# Reshaping a minibinder against an actinomycete NUDIX domain

A lone tryptophan sits on a helix of the target, a NUDIX domain-containing protein from Actinomycetes. The site it belongs to also takes in strands rich in small and hydrophobic residues, a few arginines and several loops.

Target sequence: MAAEVWVVDPGFGHVVLVRHHTRGWVPPGGTVEAGEVPRVAAKRELAEEAGVVAELLPVPAAVSVRSFRADYAPTLSLSYGAIVPLDTPLGGETGQPARWHDLDEVWDSMFPQDRDRIRAYVRWLAEQAV

Starting minibinder, 85 residues: MIIIYYDKKNGVYLVYDPETKEVYEMSEEELIEYLEKYAKEVIKKHKKEIKKAAKKGKNKVYYQINFYISSDPKRFRELIRELRR

Modelled complex:
Amino acid sequence: MAAEVWVVDPGFGHVVLVRHHTRGWVPPGGTVEAGEVPRVAAKRELAEEAGVVAELLPVPAAVSVRSFRADYAPTLSLSYGAIVPLDTPLGGETGQPARWHDLDEVWDSMFPQDRDRIRAYVRWLAEQAV
Amino acid sequence: MIIIYYDKKNGVYLVYDPETKEVYEMSEEELIEYLEKYAKEVIKKHKKEIKKAAKKGKNKVYYQINFYISSDPKRFRELIRELRR
């Protein structure tokens, strides 16, 4: 299974994505390792891939199952949320830059549903802040 | 559809199963097992569709299931009421 983080700014206009060389722009995340709790894996991957250390929101943002591998096996993914300032510096891995992406822009991704899913979640977060 | 509510007070999930029309209390580990099992069965059912999608392109998603998670107990109850009608 996998875990990832949808990191947004307090103005609810941007999300942190990393540029994967085969998957395009995706949220920071990766495989949950044996014996690792998914929330811990998500925090670890966020730090590794985007250089961000942050507390995750208590409620997962989303859960999905995808078939995209050659054996067609399902991959379960837990997506957590986090809110950090827009001026937070990002650190990417070599060849996999991390960037703030404007939620009003389309980005190239292997996962075409991600933008709409993230936008819906961010809208929900913004409603909670009012 | 499967509906998931996270009960922050008790640190557990409440899961509506559309086949049984019942609500089950689950830990995160139990939820993961449940969703993995459900996903395997659904992917088996749609294997022809998935293989057809895979032939048309590489480096793309062949099939996807999304699960809604609520933290609002009123909205959770409303959704279940609508689905049980």

All structures here are computed, and so is every gain, loss or tie in binding; none is measured. Each round makes its replacements in the best design so far, called the reference, and is judged against it. At the start, the binder's fourth strand pairs with the target strand running from Val63 to Ser67, while its first helix lies across the neighbouring surface.

## Round 1: Tyr63Phe

Binder Tyr63, on the pairing strand, makes a backbone hydrogen bond with target Ser67. The Tyr63Phe variant is predicted to associate with the target as readily as the reference, and is not kept. Phenylalanine preserves the backbone bond, which suggests that the hydroxyl contributes little.

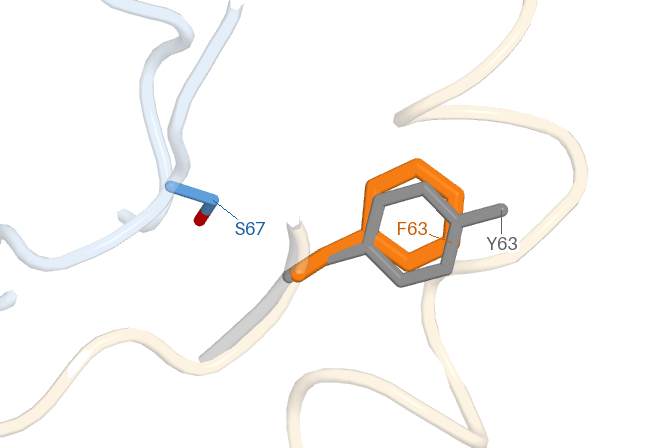
Tyr63Phe beside target Ser67, with the old side chain in gray, the new one in orange and target residues in blue. Dashes in these pictures mark polar contacts in a single prediction; the discussion ignores those that don't recur across predictions.

## Round 2: Asn59Leu/Asn66His

Binder Asn59, in a loop, only grazes target Thr22 and Met110, while Asn66, on the pairing strand, hydrogen-bonds to target Gln113 and Arg117. With Asn59Leu/Asn66His, the modelled binder grips the target about the same, so the reference stands.

The pose shifts. Leu59 settles against target Tyr72 and Met110, but His66 finds no steady partner. A hydrophobic gain may be offsetting a polar loss, though the two cannot be separated.

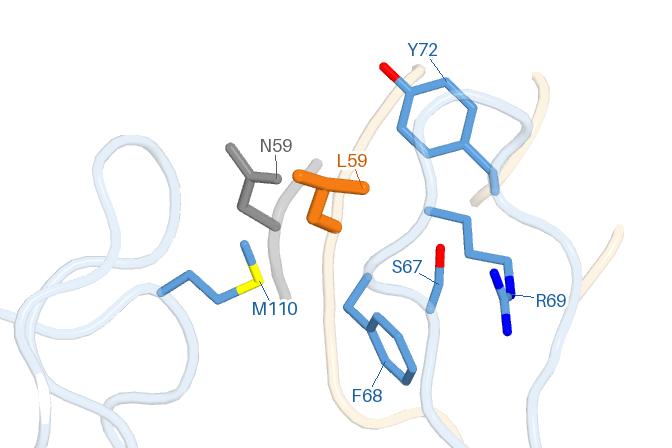
Asn59Leu near target Tyr72 and Met110, with the old binder laid onto the new pose.

## Round 3: Glu28Leu

Binder Glu28, on the first helix, hydrogen-bonds to target Tyr80. With Glu28Leu, the computed complex seems more tightly bound, and this design becomes the reference.

The hydrogen bond is gone, and the leucine rests against target Leu78. A carboxylate is costly to strip of water, so covering this greasy patch with hydrocarbon probably repays more than the bond did.

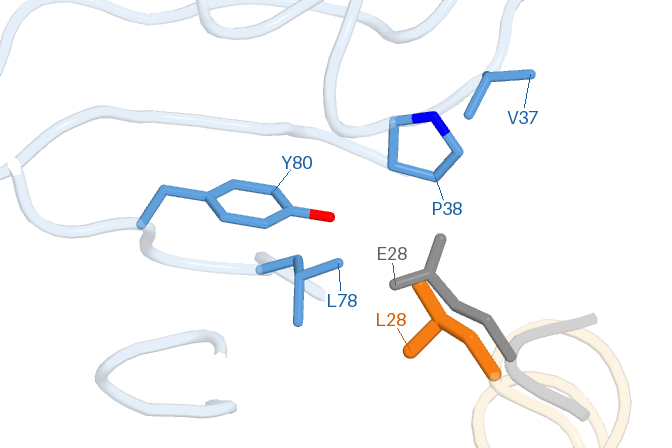
Glu28Leu with target Val37, Pro38, Leu78 and Tyr80.

## Round 4: Ala39Thr/Val61Phe

Binder Ala39, on the first helix, touches target Val65, and Val61, in the loop before the pairing strand, touches target Arg66 and Phe111. Ala39Thr/Val61Phe is expected to weaken binding greatly and is dropped.

Both new residues keep those partners, and Thr39 also reaches target Pro74. Elsewhere, binder Lys51 leaves target Tyr72, binder Tyr62 loses its packing against target Ser67, and binder Gln64 loses its hydrogen bond to target Arg66. Extra bulk may be prying the surfaces apart, but either replacement could be responsible.

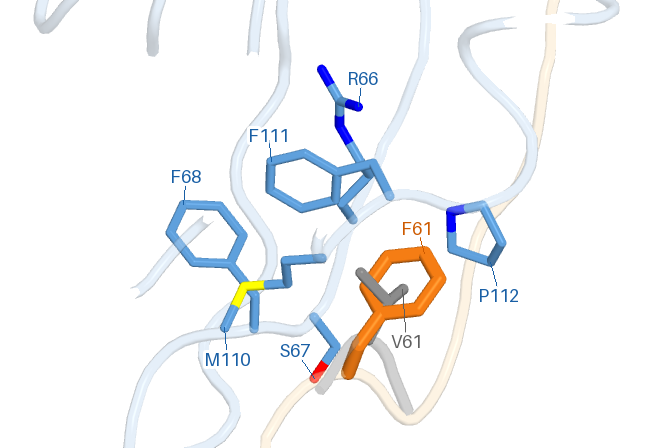
Val61Phe among target Arg66, Phe68, Met110 and Phe111.

## Round 5: Ile43Asp

Binder Ile43, further along the first helix, lies against target Pro74. Versus the reference, Ile43Asp is predicted to bind worse and is set aside.

The aspartate still meets the proline, but now presents a charge to a ring that cannot donate a hydrogen bond. That mismatch, perhaps with aspartate's poor helix propensity, is the likely cost.

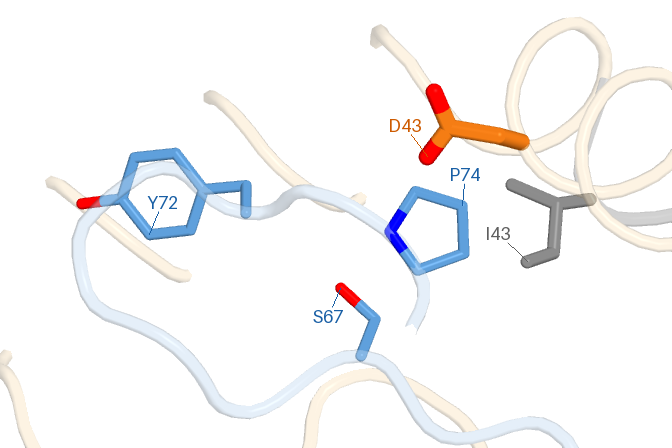
Ile43Asp with target Ser67, Tyr72 and Pro74.

## Round 6: Tyr6Trp

Binder Tyr6, on the first strand, leans on target Val59. As for Tyr6Trp, predicted binding is unaffected, and the tyrosine stays. The indole touches the same valine and nothing new, so its extra area apparently goes unused.

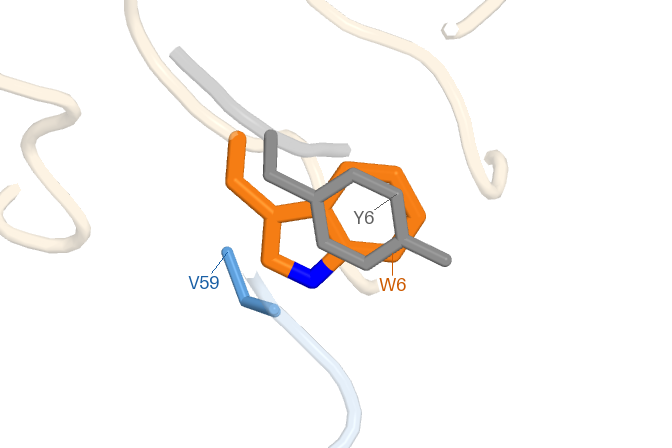
Tyr6Trp next to target Val59.

## Round 7: Glu36Pro

Binder Glu36 sits within the first helix, against target Leu76. The Glu36Pro variant is predicted to associate far less readily than the reference and is discarded.

Proline still touches that leucine, but the helix's other contacts rearrange: binder Leu28 trades target Leu78 for Pro38, and binder Leu35 trades target Val63 for Leu76. Proline lacks the amide hydrogen a helix needs, so a distorted backbone is the probable cause.

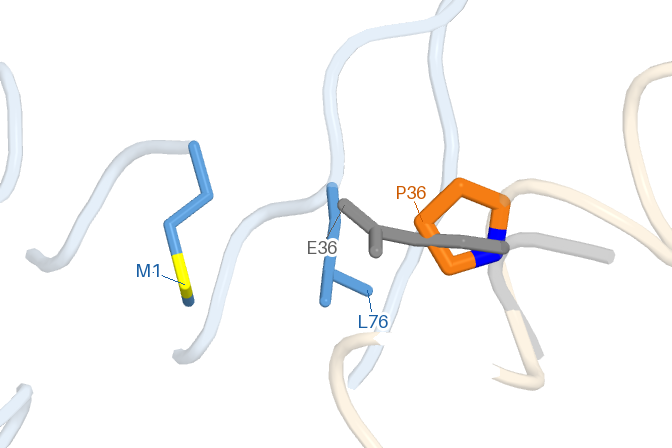
Glu36Pro near target Met1 and Leu76.

## Round 8: Ser71Gln

Binder Ser71, in the loop after the pairing strand, just brushes target Trp124. With Ser71Gln, the modelled binder grips the target better, and the replacement joins Leu28 in the reference.

Glutamine lies against both Val59 and Trp124 of the target. No new hydrogen bond appears, so the benefit seems to come from reach, with a longer side chain covering surface that serine leaves open.

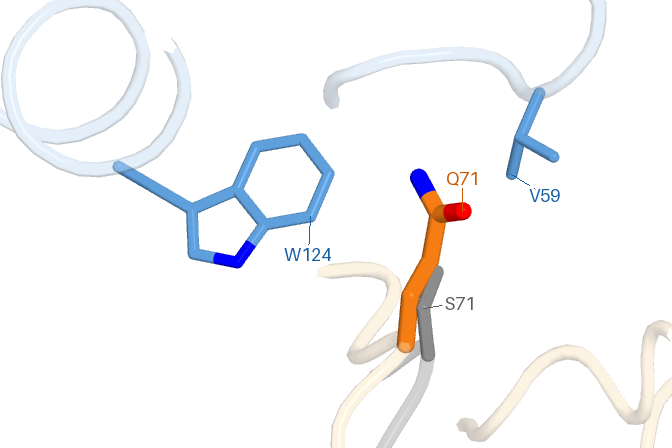
Ser71Gln with target Val59 and Trp124.

## Round 9: Ile65Leu

Binder Ile65 pairs with target Val65 through a backbone hydrogen bond. With Ile65Leu, the computed complex seems just as tightly bound, and isoleucine is retained. The bond survives, and the side chain's branch point appears to matter little.

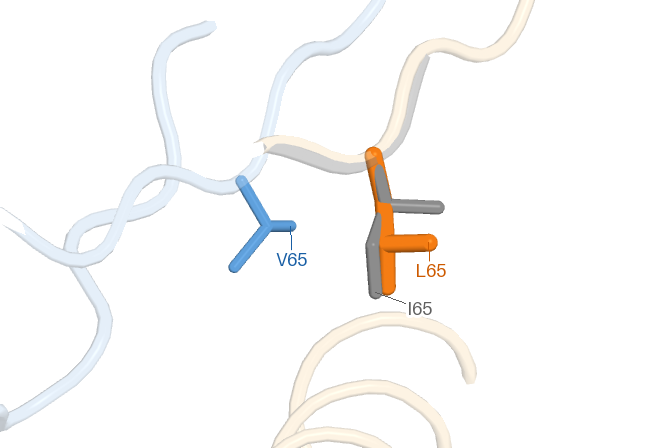
Ile65Leu opposite target Val65.

## Round 10: Glu36Phe/Gln64Glu

Binder Glu36 touches target Leu76, and Gln64, on the pairing strand, hydrogen-bonds to target Arg66 and Gln113. Glu36Phe/Gln64Glu is expected to leave binding as it is, and neither replacement is kept.

Phe36 spans target Pro74 and Leu76, and binder Ile69 gains a backbone bond to target Ala61. Glu64 forms a salt bridge with target Arg66, but gives up the glutamine's hydrogen bonds and sits near the like charge of target Asp114. Those polar effects may cancel.

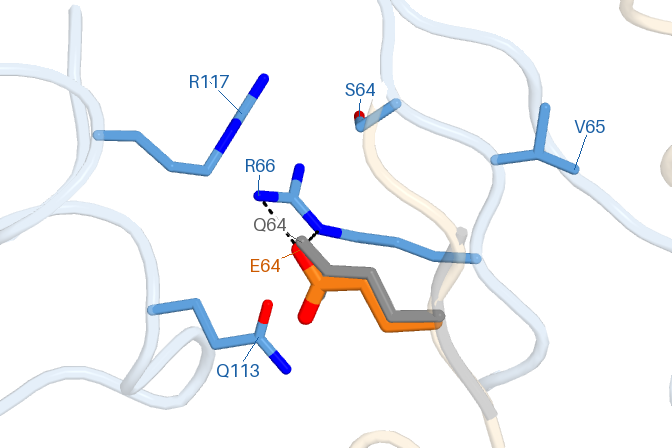
Gln64Glu with target Arg66, Gln113 and Arg117.

## Round 11: Tyr6Trp

Binder Tyr6, resting on target Val59, is replaced again, now with Gln71 touching the same valine. Versus the reference, Tyr6Trp is predicted to bind equally well and is not adopted. The tryptophan again meets only that valine, so either aromatic ring seems sufficient.

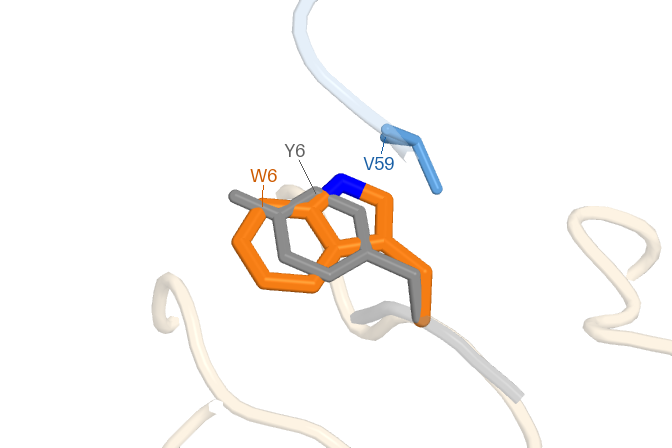
Tyr6Trp alongside target Val59.

## Round 12: Glu36Ile

Binder Glu36 still lies against target Leu76. In the case of Glu36Ile, computed binding is unaffected, and glutamate remains. Isoleucine makes the same contact. Removing the charge may bring nothing because glutamate can offer its methylenes to the leucine while keeping its carboxylate in water.

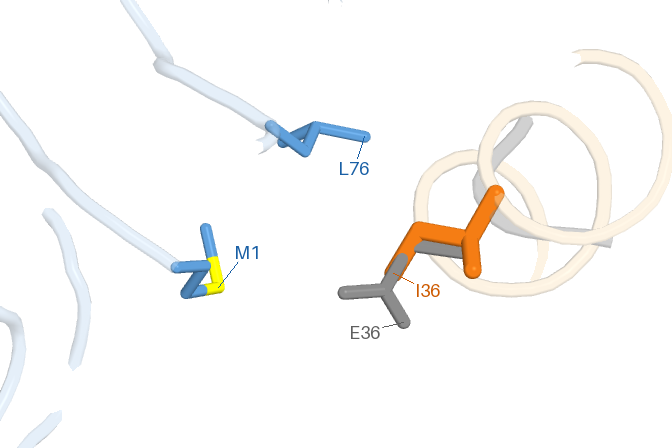
Glu36Ile near target Met1 and Leu76.

## Round 13: Ile32Leu/Tyr68Pro

Binder Ile32, on the first helix, contacts target Met1 and Leu76, while Tyr68, at the end of the pairing strand, skims target Ala61 and Arg117. The Ile32Leu/Tyr68Pro variant is predicted to associate more readily than the reference and takes its place.

Leu32 keeps target Met1 and swaps Leu76 for Leu78. Pro68 makes little contact itself, but its neighbour Ile69 now lies against target Ala61 and Ala62, with a backbone bond to Ala61. Leucine may suit the helix, and proline may steady the strand's exit, but neither is tested alone. The same Ile69 contacts appear in round 10 without a gain, so they are not a full explanation.

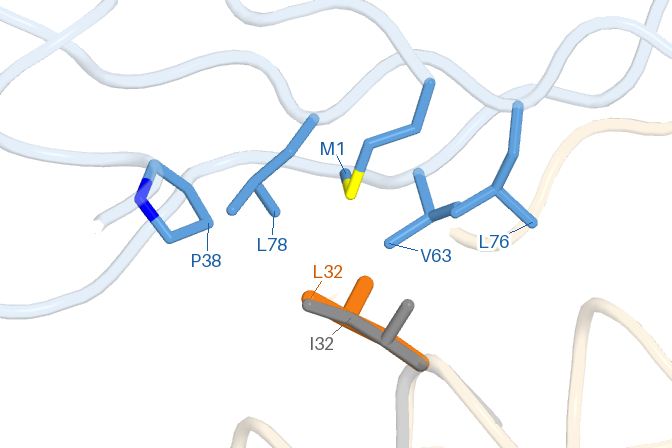
Ile32Leu among target Met1, Val63, Leu76 and Leu78.

## Round 14: Ile65Leu/Pro73Glu

Binder Ile65 makes its backbone bond with target Val65, and Pro73, on the second helix, has no lasting target contact. With Ile65Leu/Pro73Glu, the modelled binder grips the target about the same, and the reference is unchanged. Leu65 keeps the bond, and Glu73 stays clear of the target, which probably explains the tie.

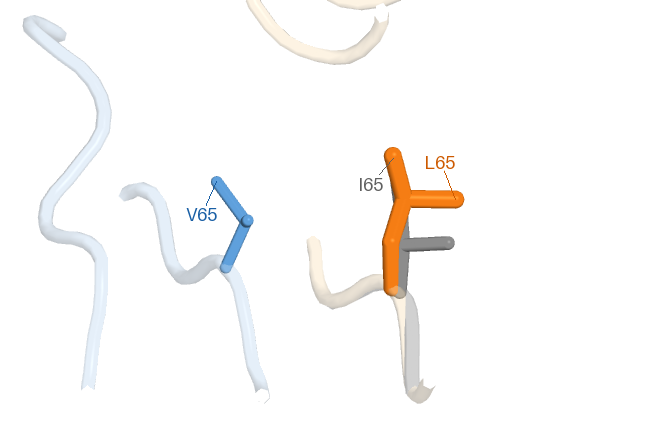
Ile65Leu across from target Val65.

## Round 15: Tyr63Ser/Gln64Met

Binder Tyr63 pairs with target Ser67, and Gln64 hydrogen-bonds to target Arg66 and Gln113. With Tyr63Ser/Gln64Met, the computed complex seems more loosely bound, and the pair is dropped.

Ser63 keeps the backbone bond. Met64 touches target Arg66, Gln113 and Arg117 without hydrogen-bonding to any, and binder Tyr62 slips off target Tyr72. Methionine may suit this polar cluster poorly, or losing the ring at binder position 63 may loosen the strand.

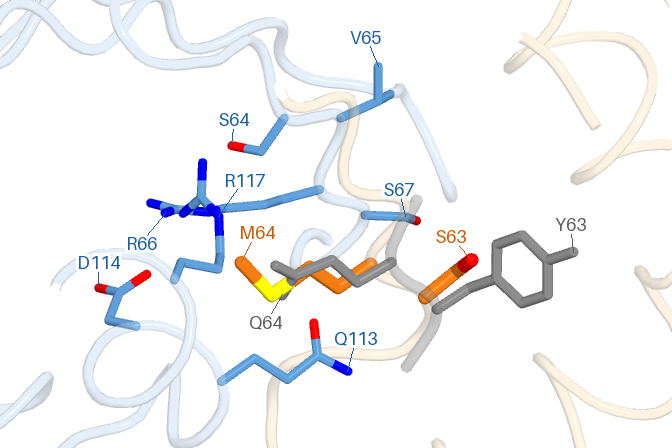
Gln64Met and Tyr63Ser with target Arg66, Ser67, Gln113 and Arg117.

## Round 16: Glu36Phe

In the current reference, binder Glu36 makes only glancing contact with target Leu76. Glu36Phe alone is expected to leave binding where it is and is not kept. The ring covers target Pro74 and Leu76, as in round 10, and the contacts do not explain why that earns nothing.

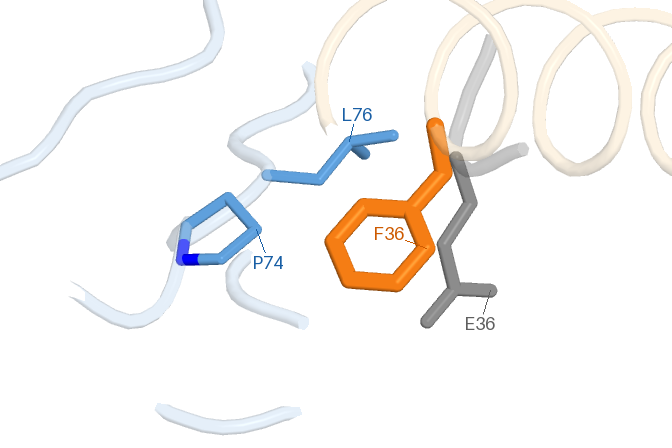
Glu36Phe with target Pro74 and Leu76.

## Round 17: Ala39Tyr/Phe67Val

Binder Ala39 touches target Val65, while Phe67, on the pairing strand, both rests against target Val63 and bonds to its backbone. Versus the reference, Ala39Tyr/Phe67Val is predicted to bind worse and is set aside.

Both positions keep their partners, but binder Val61 loses target Arg66, and binder Gln64 no longer lies against target Gln113. Tyrosine may crowd the helix, or valine may leave a hollow. Round 4 also enlarges Ala39 and fares badly, though it too carries a second replacement.

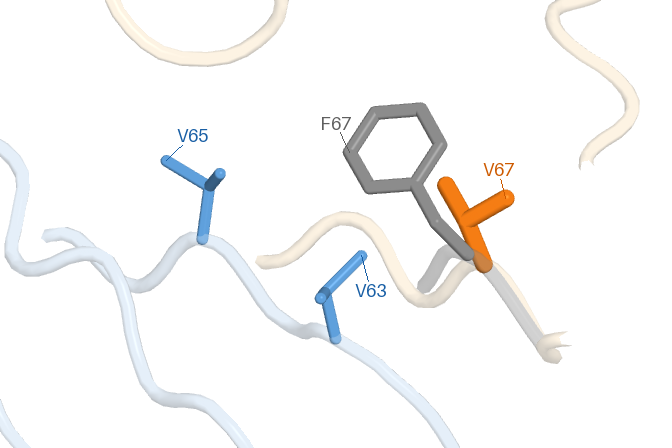
Phe67Val with target Val63 and Val65.

## Round 18: Gln64Glu

Binder Gln64, hydrogen-bonded to target Arg66 and Gln113, is now replaced on its own. With Gln64Glu, predicted binding is unaffected, and glutamine stays. The salt bridge to target Arg66 returns, along with the close approach to target Asp114, again suggesting that attraction and repulsion roughly balance.

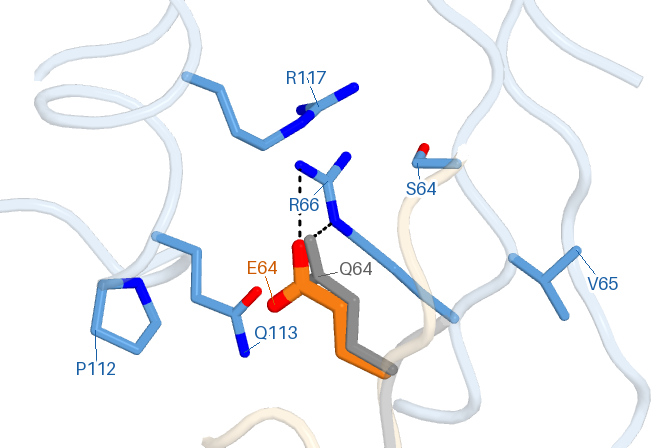
Gln64Glu among target Arg66, Pro112, Gln113 and Arg117.

## The final design

The best design is the one from round 13, carrying Glu28Leu/Ile32Leu/Tyr68Pro/Ser71Gln. It is predicted to bind far better than the starting design, and its interface is modelled with confidence.

Final sequence: MIIIYYDKKNGVYLVYDPETKEVYEMSLEELLEYLEKYAKEVIKKHKKEIKKAAKKGKNKVYYQINFPISQDPKRFRELIRELRR

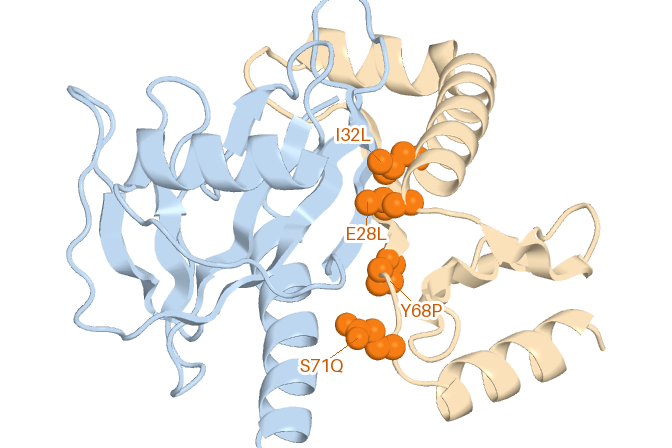
The whole final complex, with the target in pale blue, the binder in pale orange and side chains that differ from the start as orange spheres.

## What this target wants

The predictions favor a binder that extends the target's sheet. Binder residues 62, 63, 65, 67 and 69 bond to the backbone of target Ser67, Val65, Val63 and Ala61. Either aromatic tried serves at binder position 63, and isoleucine or leucine at 65. Beside the target's Arg66, Gln113 and Arg117, the models hold polar side chains: glutamine or glutamate at 64 and asparagine at 66.

Along the binder's first helix, the predictions favor aliphatic residues: leucine at 28 against target Leu78, and isoleucine rather than aspartate at 43 against target Pro74. After the pairing strand, they favor glutamine over serine at 71, long enough to reach target Val59 and Trp124. Leu32 and Pro68 are supported only as a pair.

The predictions argue against proline at binder position 36 and a negative charge at 43. Less certainly, because the replacements come in pairs, they discourage enlarging Ala39 or Val61, shrinking Tyr63 or Phe67, and making position 64 nonpolar. A larger ring at 6, more hydrophobic surface at 36 and a salt bridge from 64 bring no predicted gain.